# Shaping an antibody against a Plakobranchidae fatty-acid binding protein

How does an antibody grip a surface where nonpolar side chains lie among glutamines, charged groups and exposed backbone? Covering the nonpolar parts releases water, but burying a polar group without a partner costs energy. This is the problem posed by our target, a cytosolic fatty-acid binding domain-containing protein from Plakobranchidae. All structures and binding outcomes here are computational predictions, and none has been measured.

Target: MEALHGKWKLDKSKNINVEEFLTAQGYPQDLVAQVSASEGTFEATPDNGKTRVVITSSGQPSTSHLVTLDEPFQLSTPEGIVLTCKCTLEGQGRFREHYSNAAQGVEFTTVREVKGKTMKTETTAKGGCMTQVFNKV

Starting antibody Fv: VH: EVQLVESGGGLVQPGGSLRLSCAASGFTVSSYVMHWVRQAPGKGLEWVGALYLMDFTYYNSNLKSRFTISRDTSKNTVYLQMNSLRAEDTAVYYCARDMGLLAPAGMAYWGQGTLVTVSS VL: DIQMTQSPSSLSASVGDRVTITCRASESVKDRLSWYQQKPGKAPKLLIYNADDLKSGVPSRFSGSGSGTDFTLTISSLQPEDFATYYCKQYYPDTHTFGQGTKVEIK

A model of the two together, with the target as the first chain:
Amino acid sequence: MEALHGKWKLDKSKNINVEEFLTAQGYPQDLVAQVSASEGTFEATPDNGKTRVVITSSGQPSTSHLVTLDEPFQLSTPEGIVLTCKCTLEGQGRFREHYSNAAQGVEFTTVREVKGKTMKTETTAKGGCMTQVFNKV
Amino acid sequence: EVQLVESGGGLVQPGGSLRLSCAASGFTVSSYVMHWVRQAPGKGLEWVGALYLMDFTYYNSNLKSRFTISRDTSKNTVYLQMNSLRAEDTAVYYCARDMGLLAPAGMAYWGQGTLVTVSS
Amino acid sequence: DIQMTQSPSSLSASVGDRVTITCRASESVKDRLSWYQQKPGKAPKLLIYNADDLKSGVPSRFSGSGSGTDFTLTISSLQPEDFATYYCKQYYPDTHTFGQGTKVEIK
């Protein structure tokens, strides 16, 4: 988890298939447009043997959750969706994150990889894949 | 115990207006995609429109100019405002809650419907 | 709006038969398709969402398949309680459209 420590800002110019992915997941086009226009940050800090992750998006409340590798945990999105989450280490600075809520028909996987001051995410679900890039600030 | 109860149906003259109500219990209406669906006597289902999170609304393109969906979160109620009513608007009108929060997936909960009759 | 065409419009079948109902979209709806059952005088009941995901509590004899424009609902062994009208509905991306319905009758 140390590779993730710090604050990271979304570089929207390097988004790949983000709007197409959200549309395929069934999100309304007005929400897809709002998300595409938003600024976002990811911040990870150590917290009593765990890692605290804080995520911000323009015009939305921030979210905060505690992560322990290989241990399931729950998080709530700003919209109030409860996801069951698990993060596993796959290699140097490379993490696989699985998210689900079976009652809501939600399931997706994010691969997060840090190389220097760049963090790349690839999110895959039924119907598509999207890529986002964050820069360390 | 999710429950949806439609009301406000009845007889209305062509060109008139009517507001239907869908009172919800067991959940908060602002947290789910909410739909209106109608069924003319002896006919199939027709989607009227939906109200999404953040008050985004989408409609059947043939009804968009005359029908409006809204909600009052303090009353936990969704409304369908129908204007310039025509004989072909005669139907049972159902309120339905989607199983999805952000994105629709399927209308898992339905009310019993309320009959609207448009006739001289 | 995307048009949905169901076939057949009606069919007759016996208990134990395998029943197949098809639905065709006028353009790709990805996997954003659901199936509903409706009995006379009742509100519809959700069977399948996202083309092939079975709703909790629905018997496993119901299954869905397809993607893009062509979709199928299958009842592997028809039961007496399955005589009803079935509807598909697309929901991609923002508007929803029901098919015309398929009435499944005994005999």

Residues are numbered sequentially along each chain, and the antibody's are labelled heavy or light. The starting antibody is the current lead as we begin.

## 1. Light position 94

The edit p.Asp94Ile, in light CDR-L3, brings a large predicted loss. Asp94 rests against target Gln29 and hydrogen-bonds to its backbone, whereas the isoleucine design has no reliable bound structure. Isoleucine's side chain cannot form hydrogen bonds, so it may remove an important anchor.

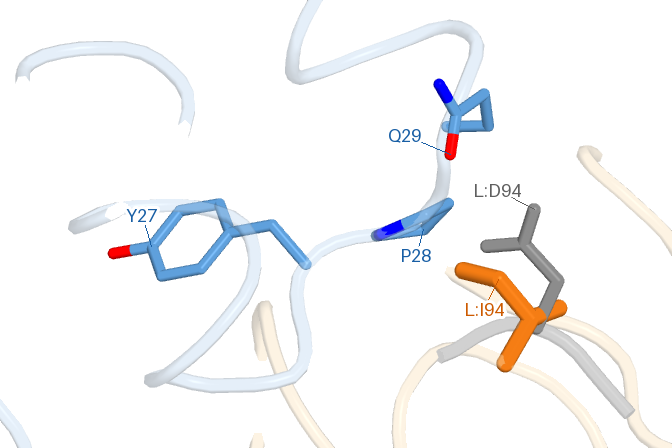
Light p.Asp94Ile near target Tyr27, Pro28 and Gln29, with the old side chain gray, the new one orange and target residues blue. The close-ups each come from a single predicted structure, whose polar contacts are dashed; the text follows the consensus of the predictions, so the two can differ.

## 2. Heavy position 52

With p.Tyr52Ile in heavy CDR-H2, the design is expected to be a much weaker binder. Tyr52 lies against target Pro28, and without it the model cannot place the antibody with confidence. Aromatic rings pair well with proline, and a branched side chain probably lacks the necessary flat face.

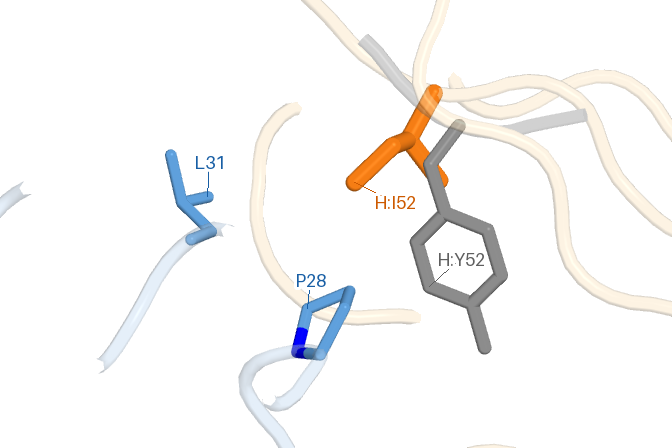
Heavy p.Tyr52Ile beside target Pro28 and Leu31.

## 3. Heavy position 52

Heavy p.Tyr52Asn comes out far behind in the prediction. No dependable complex emerges to replace the one with tyrosine on target Pro28. Asparagine's small, polar amide likely covers the proline poorly.

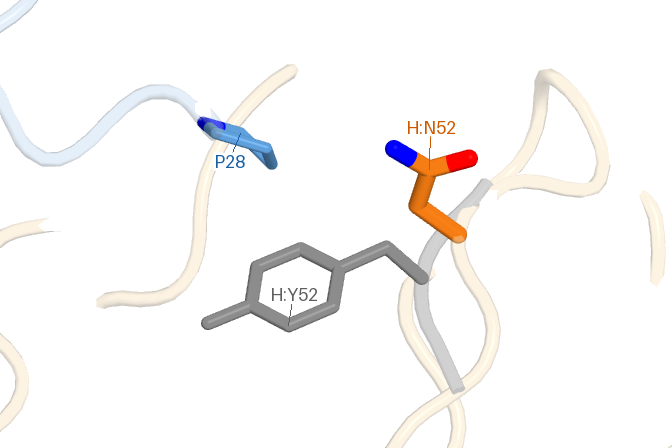
Heavy p.Tyr52Asn beside target Pro28.

## 4. Heavy position 54

For p.Met54Tyr in heavy CDR-H2, the predicted effect is positive. Methionine only grazes target Leu31, Gln34 and Gln60, while tyrosine settles against the first two and hydrogen-bonds to the third. A ring with a polar tip seems suited to this mixed patch.

Elsewhere, heavy Leu102 reaches target Leu31, heavy Leu101 leaves target Gln104, and light Arg32 loses its bond to the backbone of target Ala24. This design becomes the current lead.

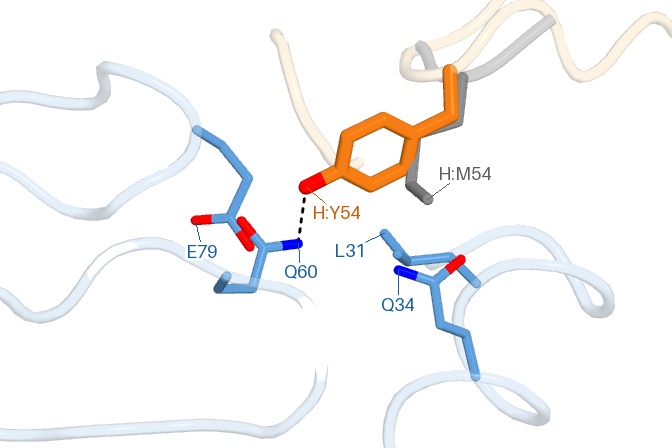
Heavy p.Met54Tyr among target Leu31, Gln34, Gln60 and Glu79.

## 5. Heavy positions 53, 58 and 103

Combining heavy p.Leu53Ile and p.Tyr58Pro in CDR-H2 with heavy p.Ala103Glu in CDR-H3 makes the design far less likely to bind, by the model. In the current lead, Leu53 touches target Glu79, Tyr58 covers target Pro28 and hydrogen-bonds to target Asp30, and heavy Ala103 sits against target Gly26 and Tyr27.

The edited antibody's placement is uncertain. Proline removes tyrosine's ring and hydroxyl, and glutamate may crowd a close fit, but no single edit can be blamed.

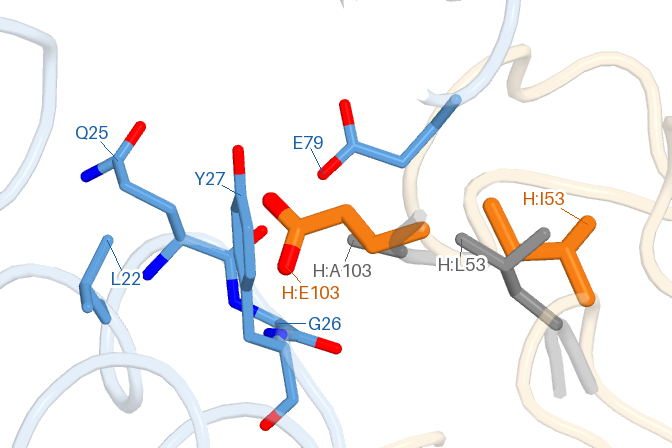
Heavy p.Ala103Glu and p.Leu53Ile, laid onto the earlier design's pose, near target Leu22, Gln25, Gly26, Tyr27 and Glu79.

## 6. Heavy position 52

The predicted effect of heavy p.Tyr52Gly is strongly negative, and no trustworthy bound arrangement results. Glycine has no side chain to lay on target Pro28, and it may also loosen CDR-H2.

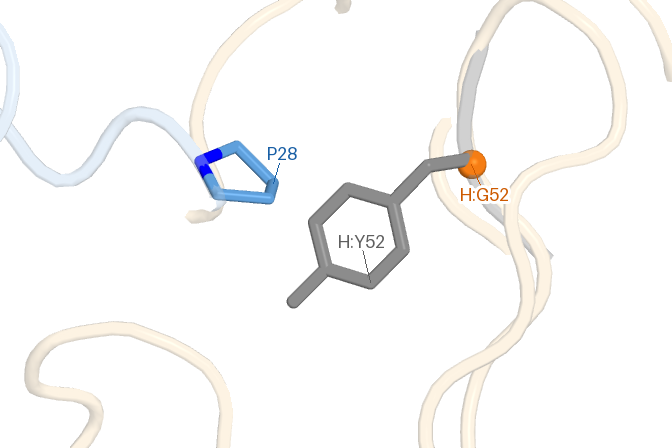
Heavy p.Tyr52Gly beside target Pro28.

## 7. Heavy position 54

Heavy p.Tyr54Arg is a predicted loss. Arginine keeps tyrosine's contacts with target Leu31, Gln34 and Gln60, and adds a hydrogen bond to Gln34 and a salt bridge to target Glu79. The contacts alone do not explain the result. Immobilizing a flexible, charged side chain and stripping its water may cost more than these bonds repay, so Tyr54 stays.

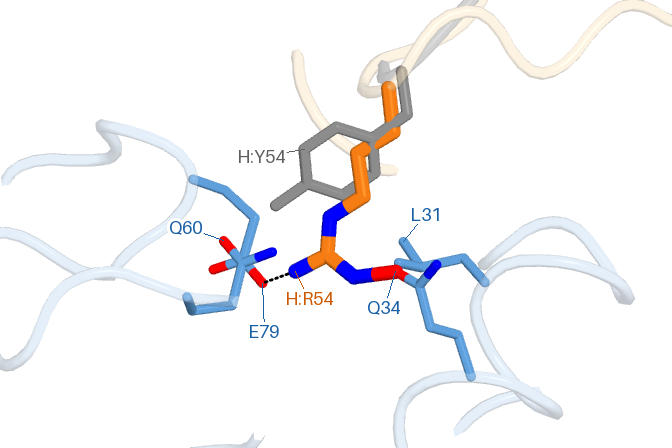
Heavy p.Tyr54Arg among target Leu31, Gln34, Gln60 and Glu79.

## 8. Light position 31

The design with p.Asp31Phe in light CDR-L1 is expected to be a stronger binder. Asp31 forms a salt bridge with target Lys126 in the starting antibody, but merely touches it in the current lead. Phenylalanine spreads across target Ala24, Lys126 and Gly127, and its ring plausibly suits the lysine's hydrocarbon stem.

Other contacts shift: heavy Phe56, Tyr58 and Leu101 each gain one, while heavy Tyr54, heavy Ala103 and light Arg32 each lose one. Phe31 joins Tyr54 in the current lead.

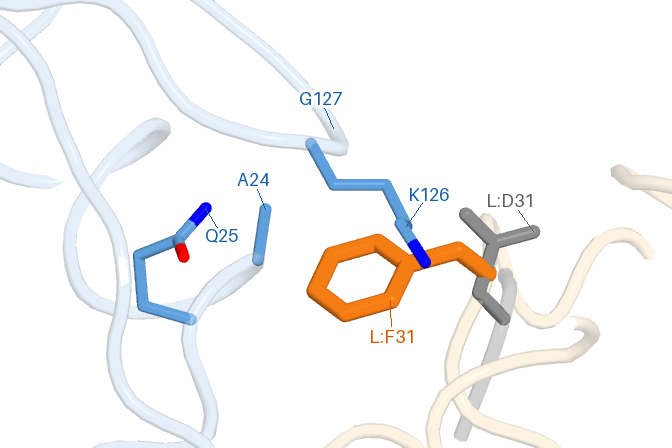
Light p.Asp31Phe near target Ala24, Gln25, Lys126 and Gly127.

## 9. Heavy positions 101 and 105, light position 30

Heavy p.Leu101Val and p.Ala105Arg in CDR-H3, with light p.Lys30Arg in CDR-L1, leave the prediction about level. Valine preserves leucine's contacts with target Ile81 and Gln104. Where Ala105 brushes target Gln104, arginine hydrogen-bonds to the backbone of target Gln25 and Gly105. Arg30 reaches target Ala24, whereas lysine has no lasting contact. The new contacts bring no net benefit, and the current lead stands.

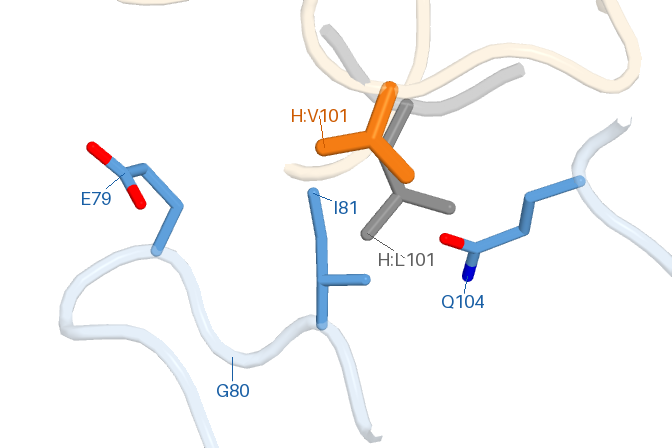
Heavy p.Leu101Val near target Glu79, Gly80, Ile81 and Gln104.

## 10. Heavy position 101, light positions 30 and 32

Heavy p.Leu101Val, together with light p.Lys30Arg and p.Arg32Leu in CDR-L1, comes out ahead in the prediction. Val101 again holds target Ile81 and Gln104, and Arg30 only skims target Ala24 and Gly127. Arg32 has little hold on target Ala24, Gln25 and Gly26, but leucine nestles against the last two. Heavy Tyr54 also regains its bond to target Gln60, while light Phe31 leaves target Ala24.

Comparison with design 9 points toward Leu32, perhaps because a compact, neutral side chain fits here. The two designs also differ at heavy position 105, however, so the credit is uncertain. All three edits enter the current lead.

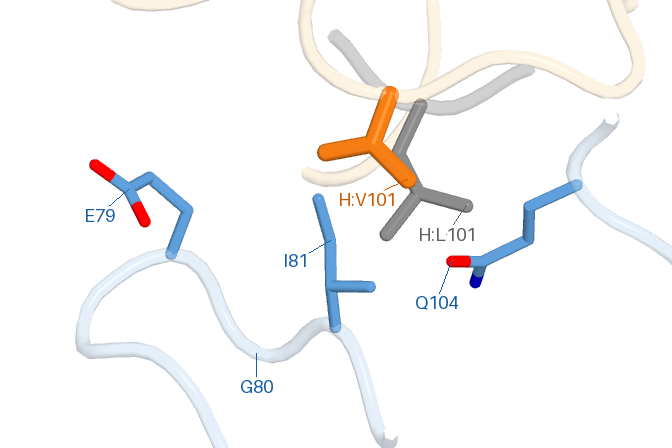
Heavy p.Leu101Val with target Glu79, Gly80, Ile81 and Gln104.

## 11. Heavy position 102, light positions 49 and 93

Together, heavy p.Leu102Glu in CDR-H3, light p.Tyr49Ser in the framework and light p.Pro93Leu in CDR-L3 make binding less likely, by the model. Leu102 fits among target Tyr27, Leu31, Glu79 and Ile81. Glutamate hydrogen-bonds to Tyr27 but gives up Leu31 and brings a like charge near Glu79.

Ser49 loses tyrosine's contact with target Gly105, and position 93 remains marginal. Light Asp53 also loses its salt bridge to target Lys126. Repulsion is a plausible cause, though these edits are not separated.

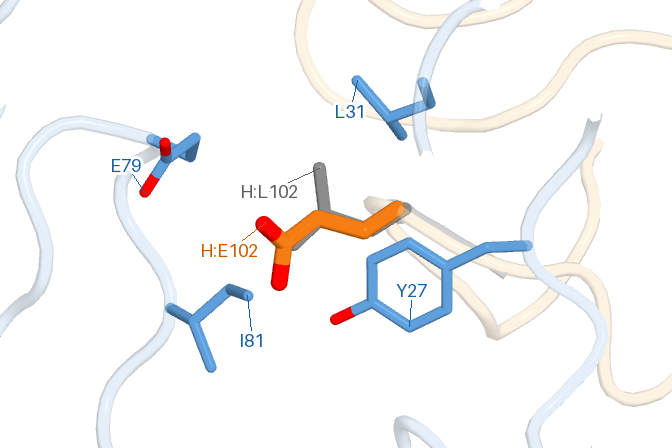
Heavy p.Leu102Glu among target Tyr27, Leu31, Glu79 and Ile81.

## 12. Heavy position 57

The predicted effect of p.Thr57Lys in heavy CDR-H2 is roughly neutral. Neither side chain steadily contacts the target, which probably explains the tolerance. Nearby, heavy Tyr54 trades its contact with target Gln34 for a hydrogen bond to target Glu79. The edit is not kept.

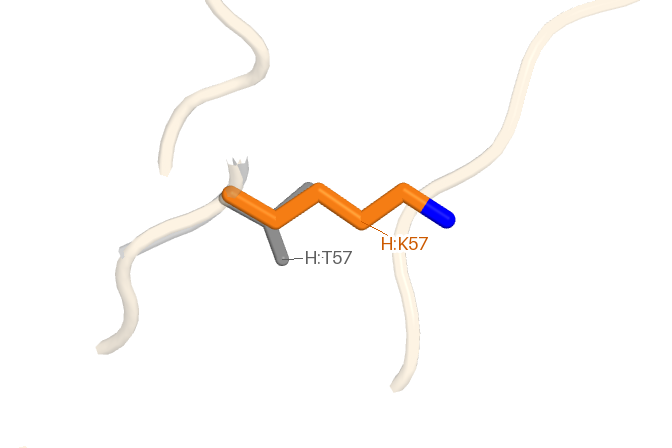
Heavy p.Thr57Lys, with no target residue close enough to draw.

## 13. Heavy position 104

With p.Pro104Lys in heavy CDR-H3, predicted binding is about unchanged. Proline hardly meets target Gly26, while lysine rests on it and hydrogen-bonds to its backbone, partly through the backbone NH that proline lacks. Losing proline's rigidity may offset those bonds. The current lead keeps Pro104.

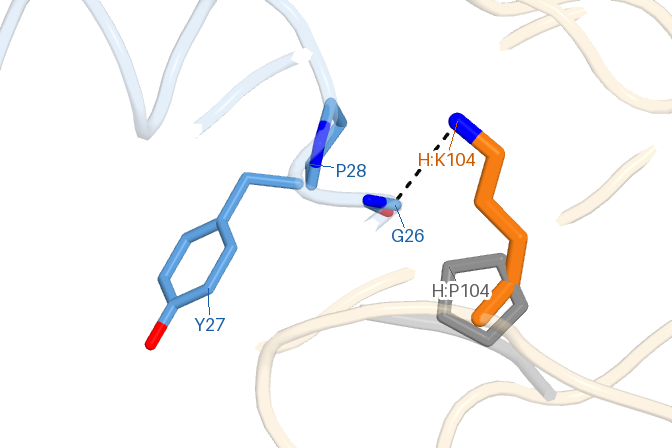
Heavy p.Pro104Lys near target Gly26, Tyr27 and Pro28.

## 14. Heavy position 52

Heavy p.Tyr52His comes out about even in the prediction. Histidine lies on target Pro28 as tyrosine does. Set beside isoleucine, asparagine and glycine, this suggests that the position needs an aromatic ring but can do without the hydroxyl. Tyr52 remains.

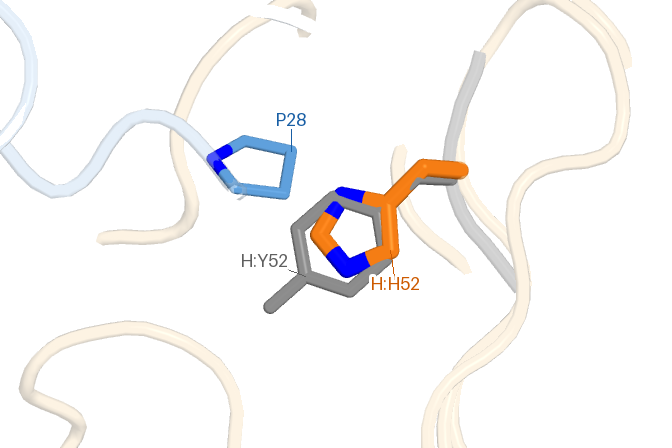
Heavy p.Tyr52His beside target Pro28.

## 15. Light position 31

Light p.Phe31His gives no clear predicted gain or loss. Histidine keeps phenylalanine's contact with target Lys126 but drops target Gly127, so a ring on the lysine may be what matters most. Phe31 is retained.

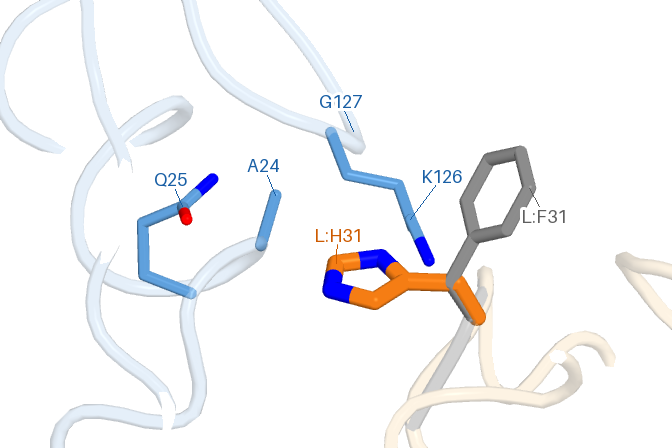
Light p.Phe31His near target Ala24, Gln25, Lys126 and Gly127.

## 16. Light position 32

Light p.Leu32Tyr is expected to make a far weaker binder. Tyrosine keeps leucine's contacts with target Gln25 and Gly26, reaches target Ala24, and hydrogen-bonds to the backbone of Ala24 and Gln25. Elsewhere, though, heavy Val101 leaves target Gln104, light Phe31 leaves target Gly127, and light Asp53 loses its salt bridge to target Lys126. The rigid, bulky ring may gain local contacts by displacing the wider interface.

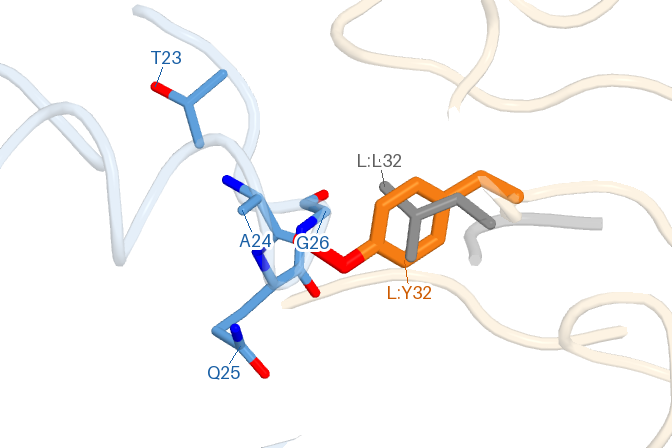
Light p.Leu32Tyr near target Thr23, Ala24, Gln25 and Gly26.

## What this target wants from a binder

Design 10 is the best overall, with a confidently modelled interface and a large predicted gain over the start. It carries heavy p.Met54Tyr and p.Leu101Val, and light p.Lys30Arg, p.Asp31Phe and p.Arg32Leu.

Final antibody Fv: VH: EVQLVESGGGLVQPGGSLRLSCAASGFTVSSYVMHWVRQAPGKGLEWVGALYLYDFTYYNSNLKSRFTISRDTSKNTVYLQMNSLRAEDTAVYYCARDMGVLAPAGMAYWGQGTLVTVSS VL: DIQMTQSPSSLSASVGDRVTITCRASESVRFLLSWYQQKPGKAPKLLIYNADDLKSGVPSRFSGSGSGTDFTLTISSLQPEDFATYYCKQYYPDTHTFGQGTKVEIK

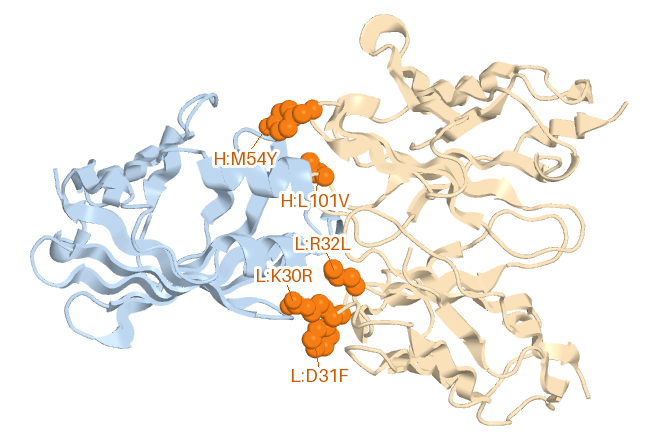
The final complex, with the target pale blue, the antibody pale orange and side chains that differ from the start as orange spheres.

On the heavy chain, the predictions favor an aromatic ring at 52 against target Pro28, and tyrosine at 54 across target Leu31, Gln34 and Gln60. The best design also keeps Tyr58 on target Pro28 and Asp30, nonpolar residues at 101 and 102 around target Ile81, and a small one at 103, although none of these is tested alone.

On the light chain, they favor a ring at 31 on target Lys126, leucine at 32 on target Gln25 and Gly26, and aspartate at 94 for the backbone of target Gln29. Light Asp52 and Asp53 supply modelled salt bridges to Lys126.

The predictions argue against non-aromatic residues at heavy 52, arginine at heavy 54, tyrosine at light 32, isoleucine at light 94 and, more tentatively, negative charge beside target Glu79. Overall, they favor well-fitted rings and compact nonpolar side chains that preserve existing polar anchors, while extra hydrogen bonds alone do not reliably help.